# Minibinder substitutions against the GldM C-terminal domain-containing protein

The target is the gliding motility-associated protein GldM C-terminal domain-containing protein from Bacteroidales.

Target sequence (possibly one domain of the protein): MRALPNPTPYIEYTDVNGNPVMFKGGSLSKSVLVNAPGIKAAIDDGILNIPFQVTGFRTVFFDSMGNAIPEISNGSRFSERQKEQIRRLQHGKYFYISGVKAIGPDGLEREIAVIEVRVS

Starting binder sequence: DPPLTREEREFLGVAVVYMGMAETPAELRRLYRDNLALAEDERFSARTKRRLRRAYERIMRRLEQ

Predicted complex (target, then binder):
């Protein structure tokens, strides 16, 4: 068997003690979001620990009328426009990280699960 | 001088951690710019922005040695 299962997307950030944390959805501060190095993907199920390379993703914000406002990154980092949208989002509001494309050691690119982020 | 809010202290803590891990002046400048922009949007105090700038300057001096 040559194909790997789909990885999980996450944001890796450094906590106050200097330890890495894998954020897979929920609440995260604007400070962490604008400082973190970007979106990562891996299989990490306690048995396998296989990193994948993120090659692109989309953020989806919603305007005051509820219209979806997509923005694309062509890598793993938030773009300058995406960071601007994060900075301006009201606390307690959500945005989504979607369309995450990841390539594993099997050479296969796949689009993987969505991350929902509430800005705290 | 009023004390820094909890939000301002948390902001500074995160900013200092990430700027302190910067390996190049270019990386440090990017991090400083991003954090300054956040402080402006959150309407943080002039004291908070001064502390951010002082941390940036200290770290930059270390990188340029």
């Amino acid at each position: 068997m040559r194909a790997l299962p789909n990885p999980t997307p996450y944001i890796e950030y450094t906590d106050v003690n200097g330890n890495p944390v894998m954020f897979k959805g929920g609440s995260l501060s604007k400070s962490v979001l604008v400082n973190a190095p970007g979106i990562k993907a891996a299989i990490d199920d306690g048995i396998l620990n296989i990193p994948f390379q993120v090659t692109g993703f989309r953020t989806v914000f919603f305007d005051s009328m509820g219209n979806a406002i997509p923005e694309i990154s062509n890598g793993s980092r938030f773009s300058e426009r995406q960071k601007e949208q994060i900075r301006r989002l009201q606390h307690g509001k959500y945005f989504y990280i979607s369309g995450v494309k990841a390539i594993g050691p099997d050479g296969l690119e796949r689009e993987i699960a969505v991350i929902e982020v509430r800005v705290s | 001088d009023p004390p820094l809010t909890r939000e301002e202290r948390e902001f500074l803590g995160v900013a200092v951690v990430y700027m302190g891990m910067a390996e190049t002046p270019a990386e440090l400048r990017r991090l400083y710019r991003d954090n300054l922009a956040l402080a402006e949007d959150e309407r943080f105090s002039a004291r908070t922005k001064r502390r951010l700038r002082r941390a940036y300057e200290r770290i930059m001096r270390r990188l340029e040695q």

All structures and changes in binding described here are predictions, not measurements.

1. Following M21A/R47A, the binder–target complex shows improved predicted binding. In the binder's first helix, M21 only grazes target T14, and the smaller A21 makes no lasting contact. Position 47, in the third helix, has no steady contact as either arginine or alanine. Alanine favors helices, which may help, but the contacts do not explain the gain. This candidate becomes the parent, the best design so far, on which later substitutions are made and judged.

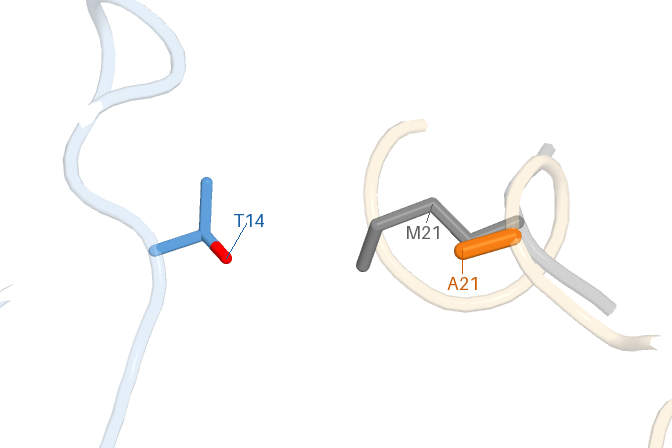
M21A near target T14, with the old side chain in gray, the new one in orange and target residues in blue. Throughout, dashed lines are the polar contacts of just the one model drawn; the text follows the consensus of the predictions, so the two can differ.

2. In the calculations, L38F/E42K appears to compromise binding severely. Both positions lie in the binder's second helix. In the parent, L38 packs against target K30, S31 and R87, while E42 forms a salt bridge with target K30 and a hydrogen bond with H91. The candidate cannot be placed on the target with confidence. A lysine facing another lysine would turn attraction into repulsion, and phenylalanine may be too bulky for the leucine's place. The parent is kept.

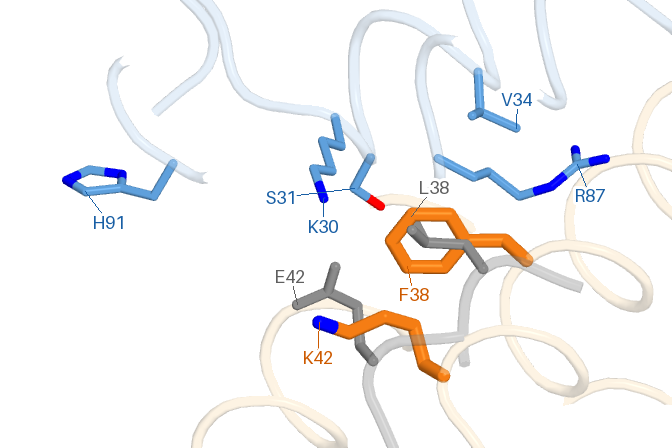
L38F/E42K with target K30, S31, V34, R87 and H91.

3. In the presence of K49I/E64R, predicted binding to the target appears enhanced. Both positions are in the binder's third helix, and neither holds a contact with the target before or after. Any benefit is presumably indirect, perhaps through the binder's fold or charge distribution. Both substitutions pass into the new parent.

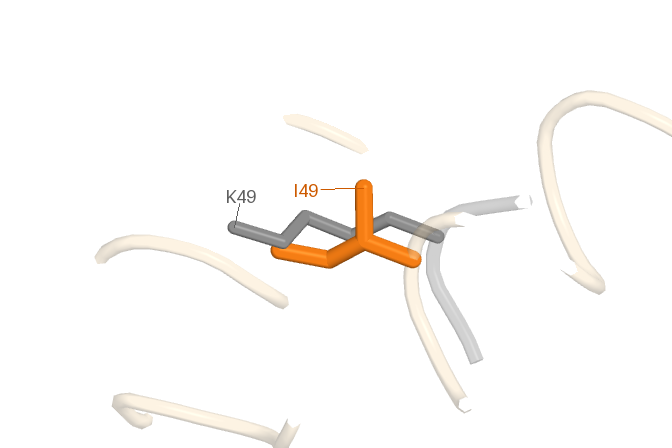
K49I, with no target residue near enough to be drawn.

4. Following L31N/A37G, the modelled complex shows greatly impaired binding. In the parent's second helix, L31 rests against target N35 and A37 against target R87. Neither replacement keeps its contact. The binder shifts, also losing the packing of its V17, Y18 and E42 on target T14, A36 and H91, respectively. Asparagine and glycine offer less nonpolar surface and are poorer helix formers, so they may loosen the helix that carries much of the interface. Neither is retained.

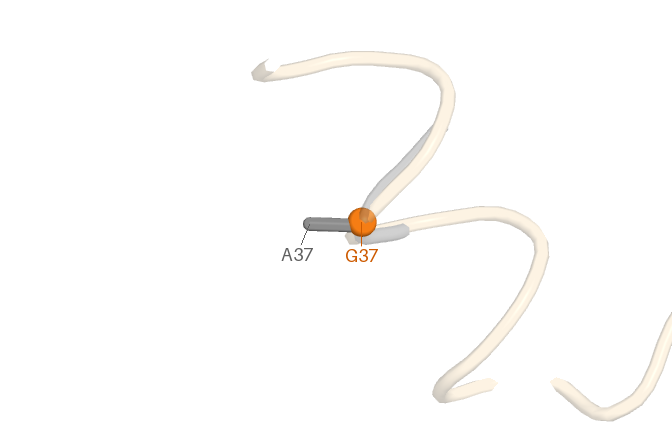
A37G, with the old binder laid onto the new pose and no target residue close enough to show.

5. Y18K/D41W is predicted to weaken binding sharply. Binder Y18, in the first helix, hydrogen-bonds to the backbone of target T14 and packs against target N35 and A36. Binder D41, in the second helix, forms salt bridges with target R87 and R88. No reliable pose emerges for the candidate. Lysine lacks the tyrosine's flat ring, and tryptophan puts a large neutral group where an acid meets two arginines, so either could be responsible. The parent stands.

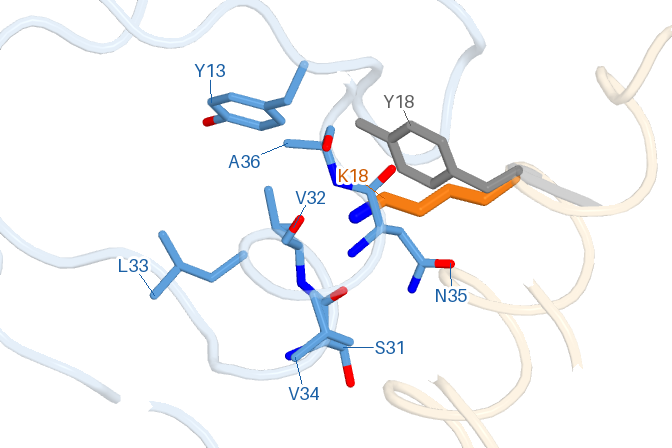
Y18K laid onto the parent's pose, among target residues including Y13, V32, N35 and A36.

6. With D34L/E42T present, computed binding appears greatly diminished. In the parent, binder D34 packs against target K83 and forms a salt bridge with it, despite lying near the like-charged target E80. Binder E42 engages target K30 and H91. The candidate adopts a different pose, with L34 against target I103 and G107 and T42 against target P51. Removing two acids probably costs the binder its hold on the original basic patch, and the new packing does not appear to compensate. The candidate is dropped.

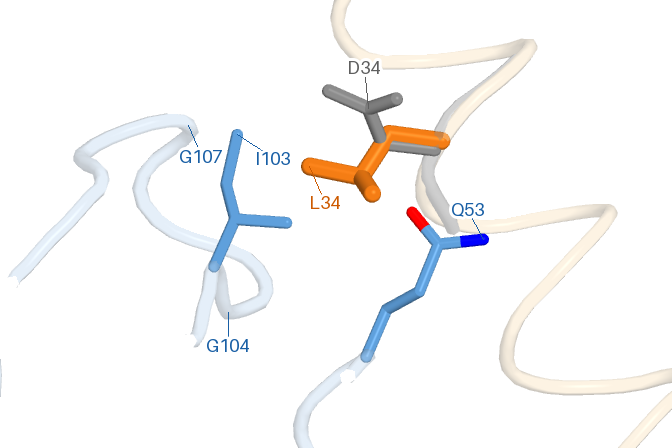
D34L near target Q53, I103, G104 and G107, with the old binder laid onto the new pose.

7. Following N35D/E42D, the complex shows a large loss of predicted binding. The parent's N35 hydrogen-bonds to the target's own N35, and its E42 reaches target K30 and H91. The model finds no convincing placement for the candidate. Both changes look conservative, but aspartate at 35 gives up the amide's hydrogen-bond donor and adds a charge, while aspartate at 42 is one carbon shorter than glutamate. Reach and hydrogen-bonding pattern may therefore matter as well as charge. The parent is unchanged.

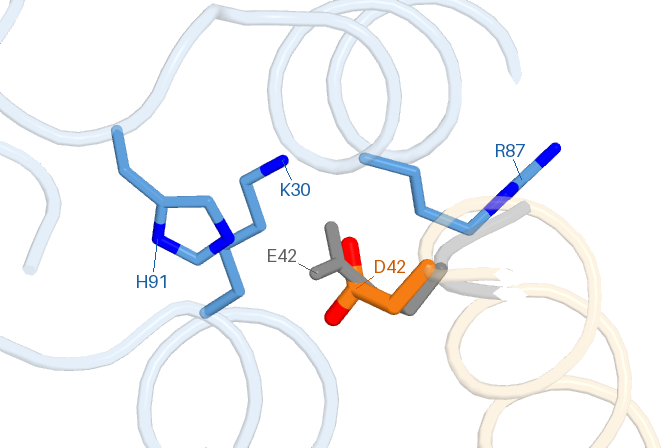
E42D laid onto the parent's pose, with target K30, R87 and H91.

8. According to the model, L38A/D41I compromises binding severely. Binder L38 and D41 sit about one helical turn apart and both touch target R87. L38 also packs on target K30 and S31, and D41 pairs with both target R87 and R88. The candidate's pose is too uncertain to assign contacts. Alanine would leave much of the leucine's space empty, and isoleucine cannot form salt bridges, so packing and charge pairing are probably both weakened. Neither substitution goes forward.

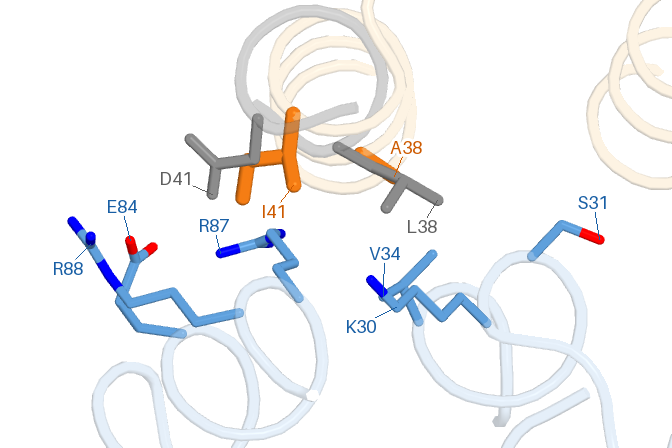
L38A/D41I with target K30, S31, V34, E84, R87 and R88.

9. In the presence of Y18I/D34Q, predicted binding appears much reduced. The substitutions remove the binder tyrosine that hydrogen-bonds to the target T14 backbone and the binder aspartate that pairs with target K83. No dependable pose is obtained. Isoleucine has neither ring nor hydroxyl. Glutamine would ease the repulsion from target E80, but it also forfeits the salt bridge. The two effects cannot be separated, and the parent stays.

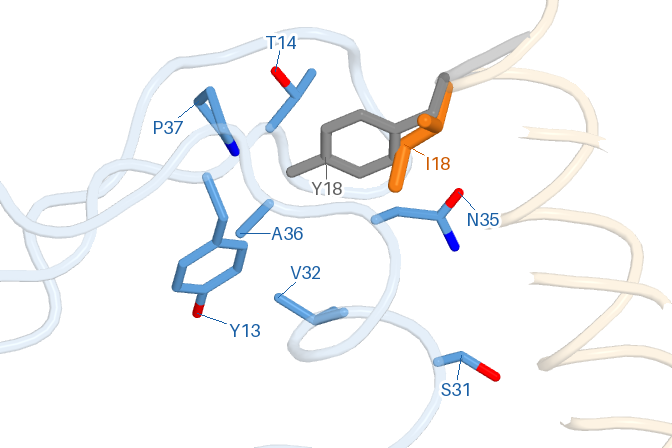
Y18I laid onto the parent's pose, among target residues including T14, N35 and A36.

10. Following D34S/N35H, modelled binding is heavily impaired. In the parent, these neighbors in the second helix supply the salt bridge to target K83 and the hydrogen bond to target N35. The candidate does not settle into a credible complex. Serine is short and uncharged, and histidine presents its polar atoms on a bulkier ring, so staying polar may not be enough at these positions. The candidate is set aside.

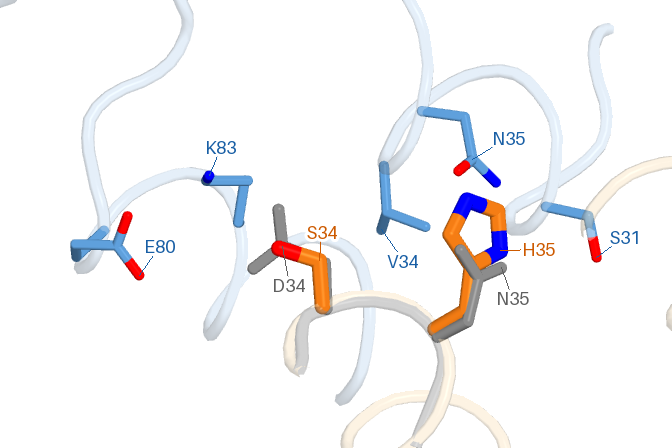
D34S/N35H laid onto the parent's pose, with target S31, V34, N35, E80 and K83.

11. In the prediction, A15F/A37L appears to compromise binding. Binder position 15, in the first helix, only brushes target N35 as either alanine or phenylalanine. Binder L37 packs on target R87, as A37 does. The larger side chains thus find no new partners. Crowding or exposed nonpolar surface could be the cost, although the contacts show no clear cause. The parent keeps both alanines.

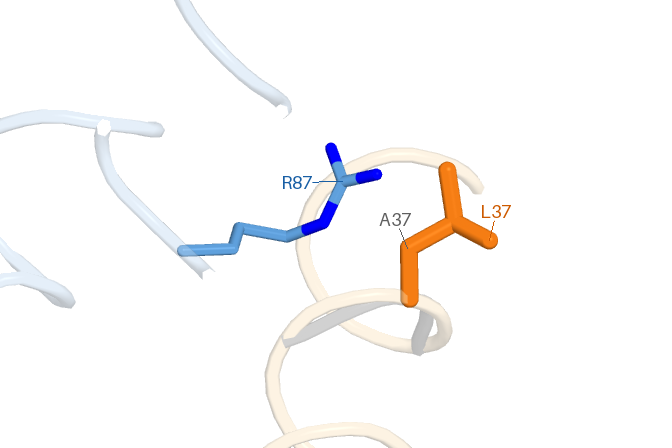
A37L beside target R87.

12. With V17Q/E40R in place, computed binding to the target appears enhanced. Binder V17 packs on target T14, in a strand. Q17 keeps that packing and adds a hydrogen bond to the backbone of target D15, while binder Y18 loses its contact with target A36. Position 40, in the second helix, has no steady target contact either way. The new bond is a plausible source of the gain, since a long amide side chain can reach backbone groups that valine cannot bond with, but E40R may also contribute. This candidate becomes the parent.

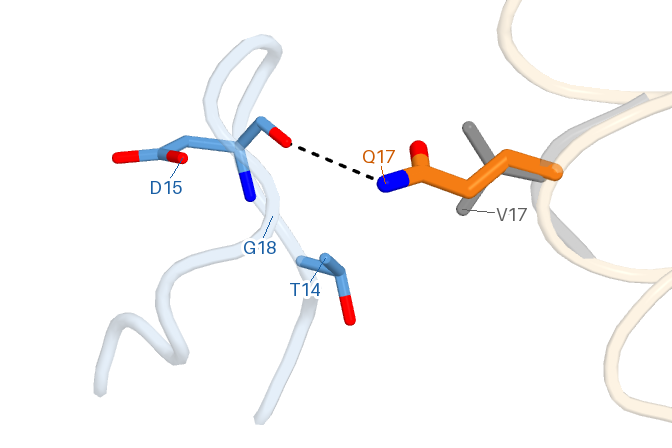
V17Q with target T14, D15 and G18.

13. Following F11S/L31Q, the complex shows impaired predicted binding. Binder position 11, in the first helix, makes only glancing contact with target S31 before and after. Binder Q31 loses the packing that L31 makes on target N35, as asparagine does in candidate 4. That lost contact may matter, and replacing two large nonpolar residues could also weaken the binder's own packing. The parent is retained.

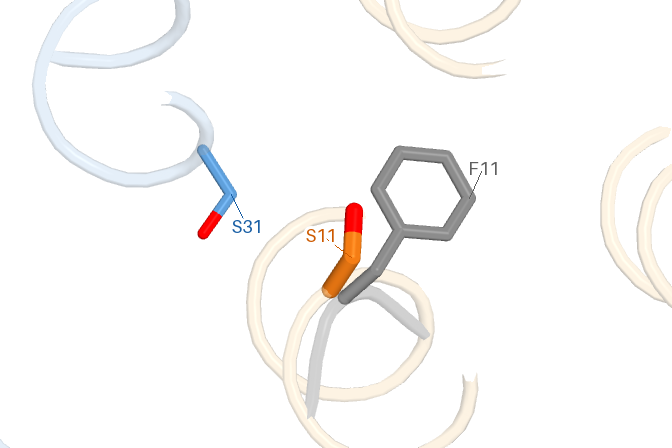
F11S beside target S31.

14. The calculations suggest that Y18F/D41Y greatly compromises binding. Binder F18 still packs on target N35 and also touches A36, but without the hydroxyl it has no hydrogen bond to the target T14 backbone. Binder Y41 still packs on target R87 and R88 and gains packing and a hydrogen bond with target E84, but both salt bridges are gone. Added packing seems a poor exchange for these polar interactions, though the loss cannot be assigned to one position. Neither substitution is adopted.

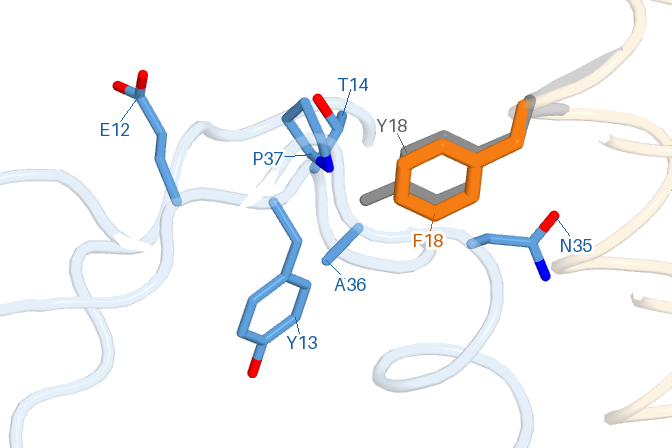
Y18F with target E12, Y13, T14, N35, A36 and P37.

15. In the presence of R30M/A37P, predicted binding appears sharply diminished. Binder R30 lies near the like-charged target R77, and M30 removes that proximity without making a steady contact. Binder P37 still packs on target R87, but the surrounding interface rearranges. Binder D34 gains a salt bridge and a backbone hydrogen bond with target R87, and binder L38 trades target S31 for V34. Binder Y18 loses its bond to target T14, and binder D41 its packing on target R87. Proline lacks the backbone NH that a helix needs, so distortion of the second helix is a likely cause. The parent stands.

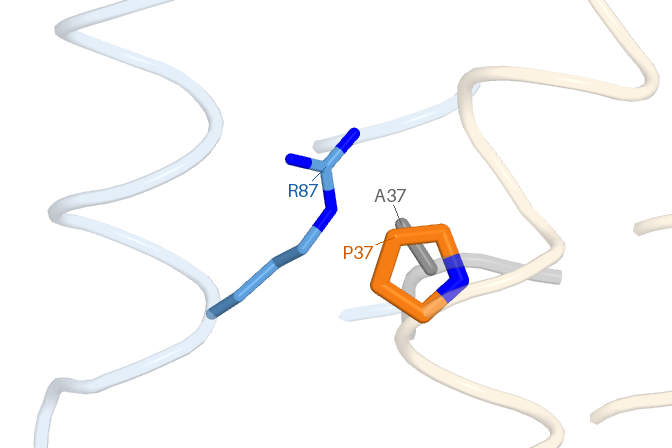
A37P beside target R87.

16. Following Q17V/R64E, which restores two starting residues, the modelled complex shows impaired binding. Binder V17 still packs on target T14, but the hydrogen bond to the target D15 backbone disappears, as does the salt bridge between binder D41 and target R88. Position 64 has no steady target contact in either form. The result agrees with a useful role for glutamine at 17 without isolating it. Q17 and R64 remain in the parent.

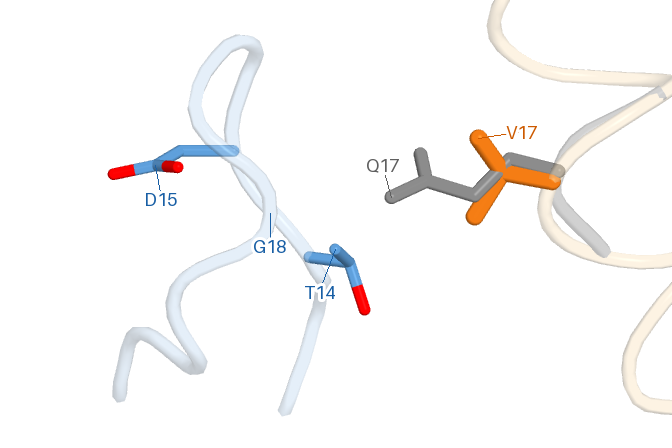
Q17V with target T14, D15 and G18.

17. By the model's estimate, Q17S/D34Y weakens binding drastically. The parent uses Q17 to contact target T14 and D15, and D34 to pair with target K83. The candidate has no trustworthy pose. Serine is probably too short to reproduce the glutamine's contacts, and tyrosine is bulky and uncharged. As with leucine, glutamine and serine at 34, loss of the negative charge is a possible cause. The candidate is not carried forward.

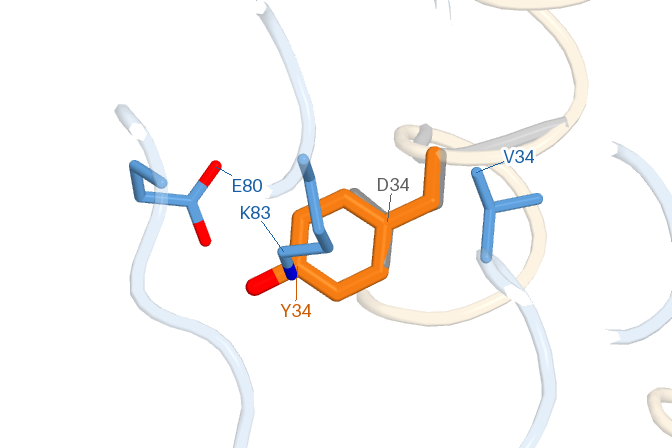
D34Y laid onto the parent's pose, with target V34, E80 and K83.

18. With V14R/R33E present, computed binding appears greatly diminished. Binder V14, in the first helix, packs on target S31 and V32. R14 keeps both contacts and adds a hydrogen bond to the target T14 backbone. Binder R33, in the second helix, forms a salt bridge with target E80 while lying near target K83, whereas E33 holds no contact. The lost bridge, or the cost of fitting a long charged residue into the valine's place, may outweigh the new bond. The parent is kept.

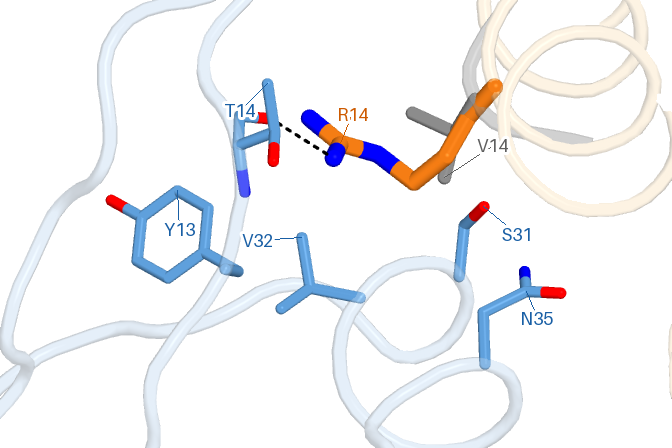
V14R with target Y13, T14, S31, V32 and N35.

The best design overall is candidate 12, which carries V17Q/M21A/E40R/R47A/K49I/E64R. Its predicted binding is far better than that of the starting binder, and its interface is modelled with confidence. Of the six substituted positions, only 17 makes steady contact with the target.

Final binder sequence: DPPLTREEREFLGVAVQYMGAAETPAELRRLYRDNLALARDERFSAATIRRLRRAYERIMRRLRQ

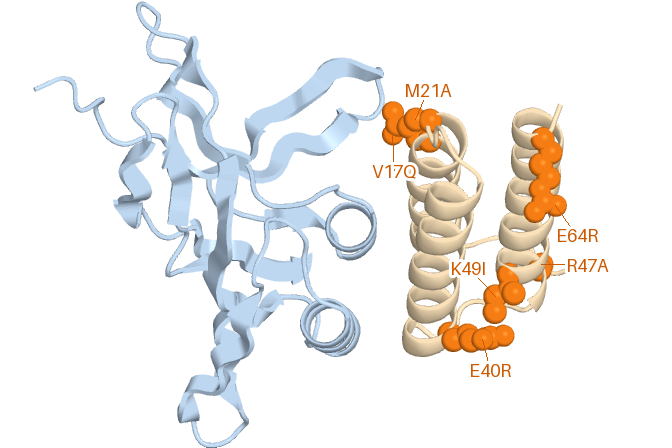
The whole final complex, with the target in pale blue, the binder in pale orange and side chains that differ from the start as orange spheres.

The predictions favor a binder that meets this target with two helices, although the paired substitutions leave each residue's individual share uncertain. On the first helix, they favor compact, nonpolar V14 against target S31 and V32, the long amide of Q17 reaching the target D15 backbone, and Y18, with its ring on target N35 and its hydroxyl available to the target T14 backbone.

On the second helix, they favor matched charges: binder R33 for target E80, D34 for K83, D41 for R87 and R88, and a full-length glutamate at 42 for K30 and H91. Around these, binder L31 packs on target N35 and binder N35 hydrogen-bonds to it, small A37 lies against target R87, and L38 fits against target K30, S31 and R87.

The predictions argue against neutralizing or reversing those charges, replacing Y18, resizing L38, making position 31 polar, or putting glycine, proline or a larger side chain at 37. They favor keeping the existing polar pairs intact and seeking gains at the edge of the interface or away from it.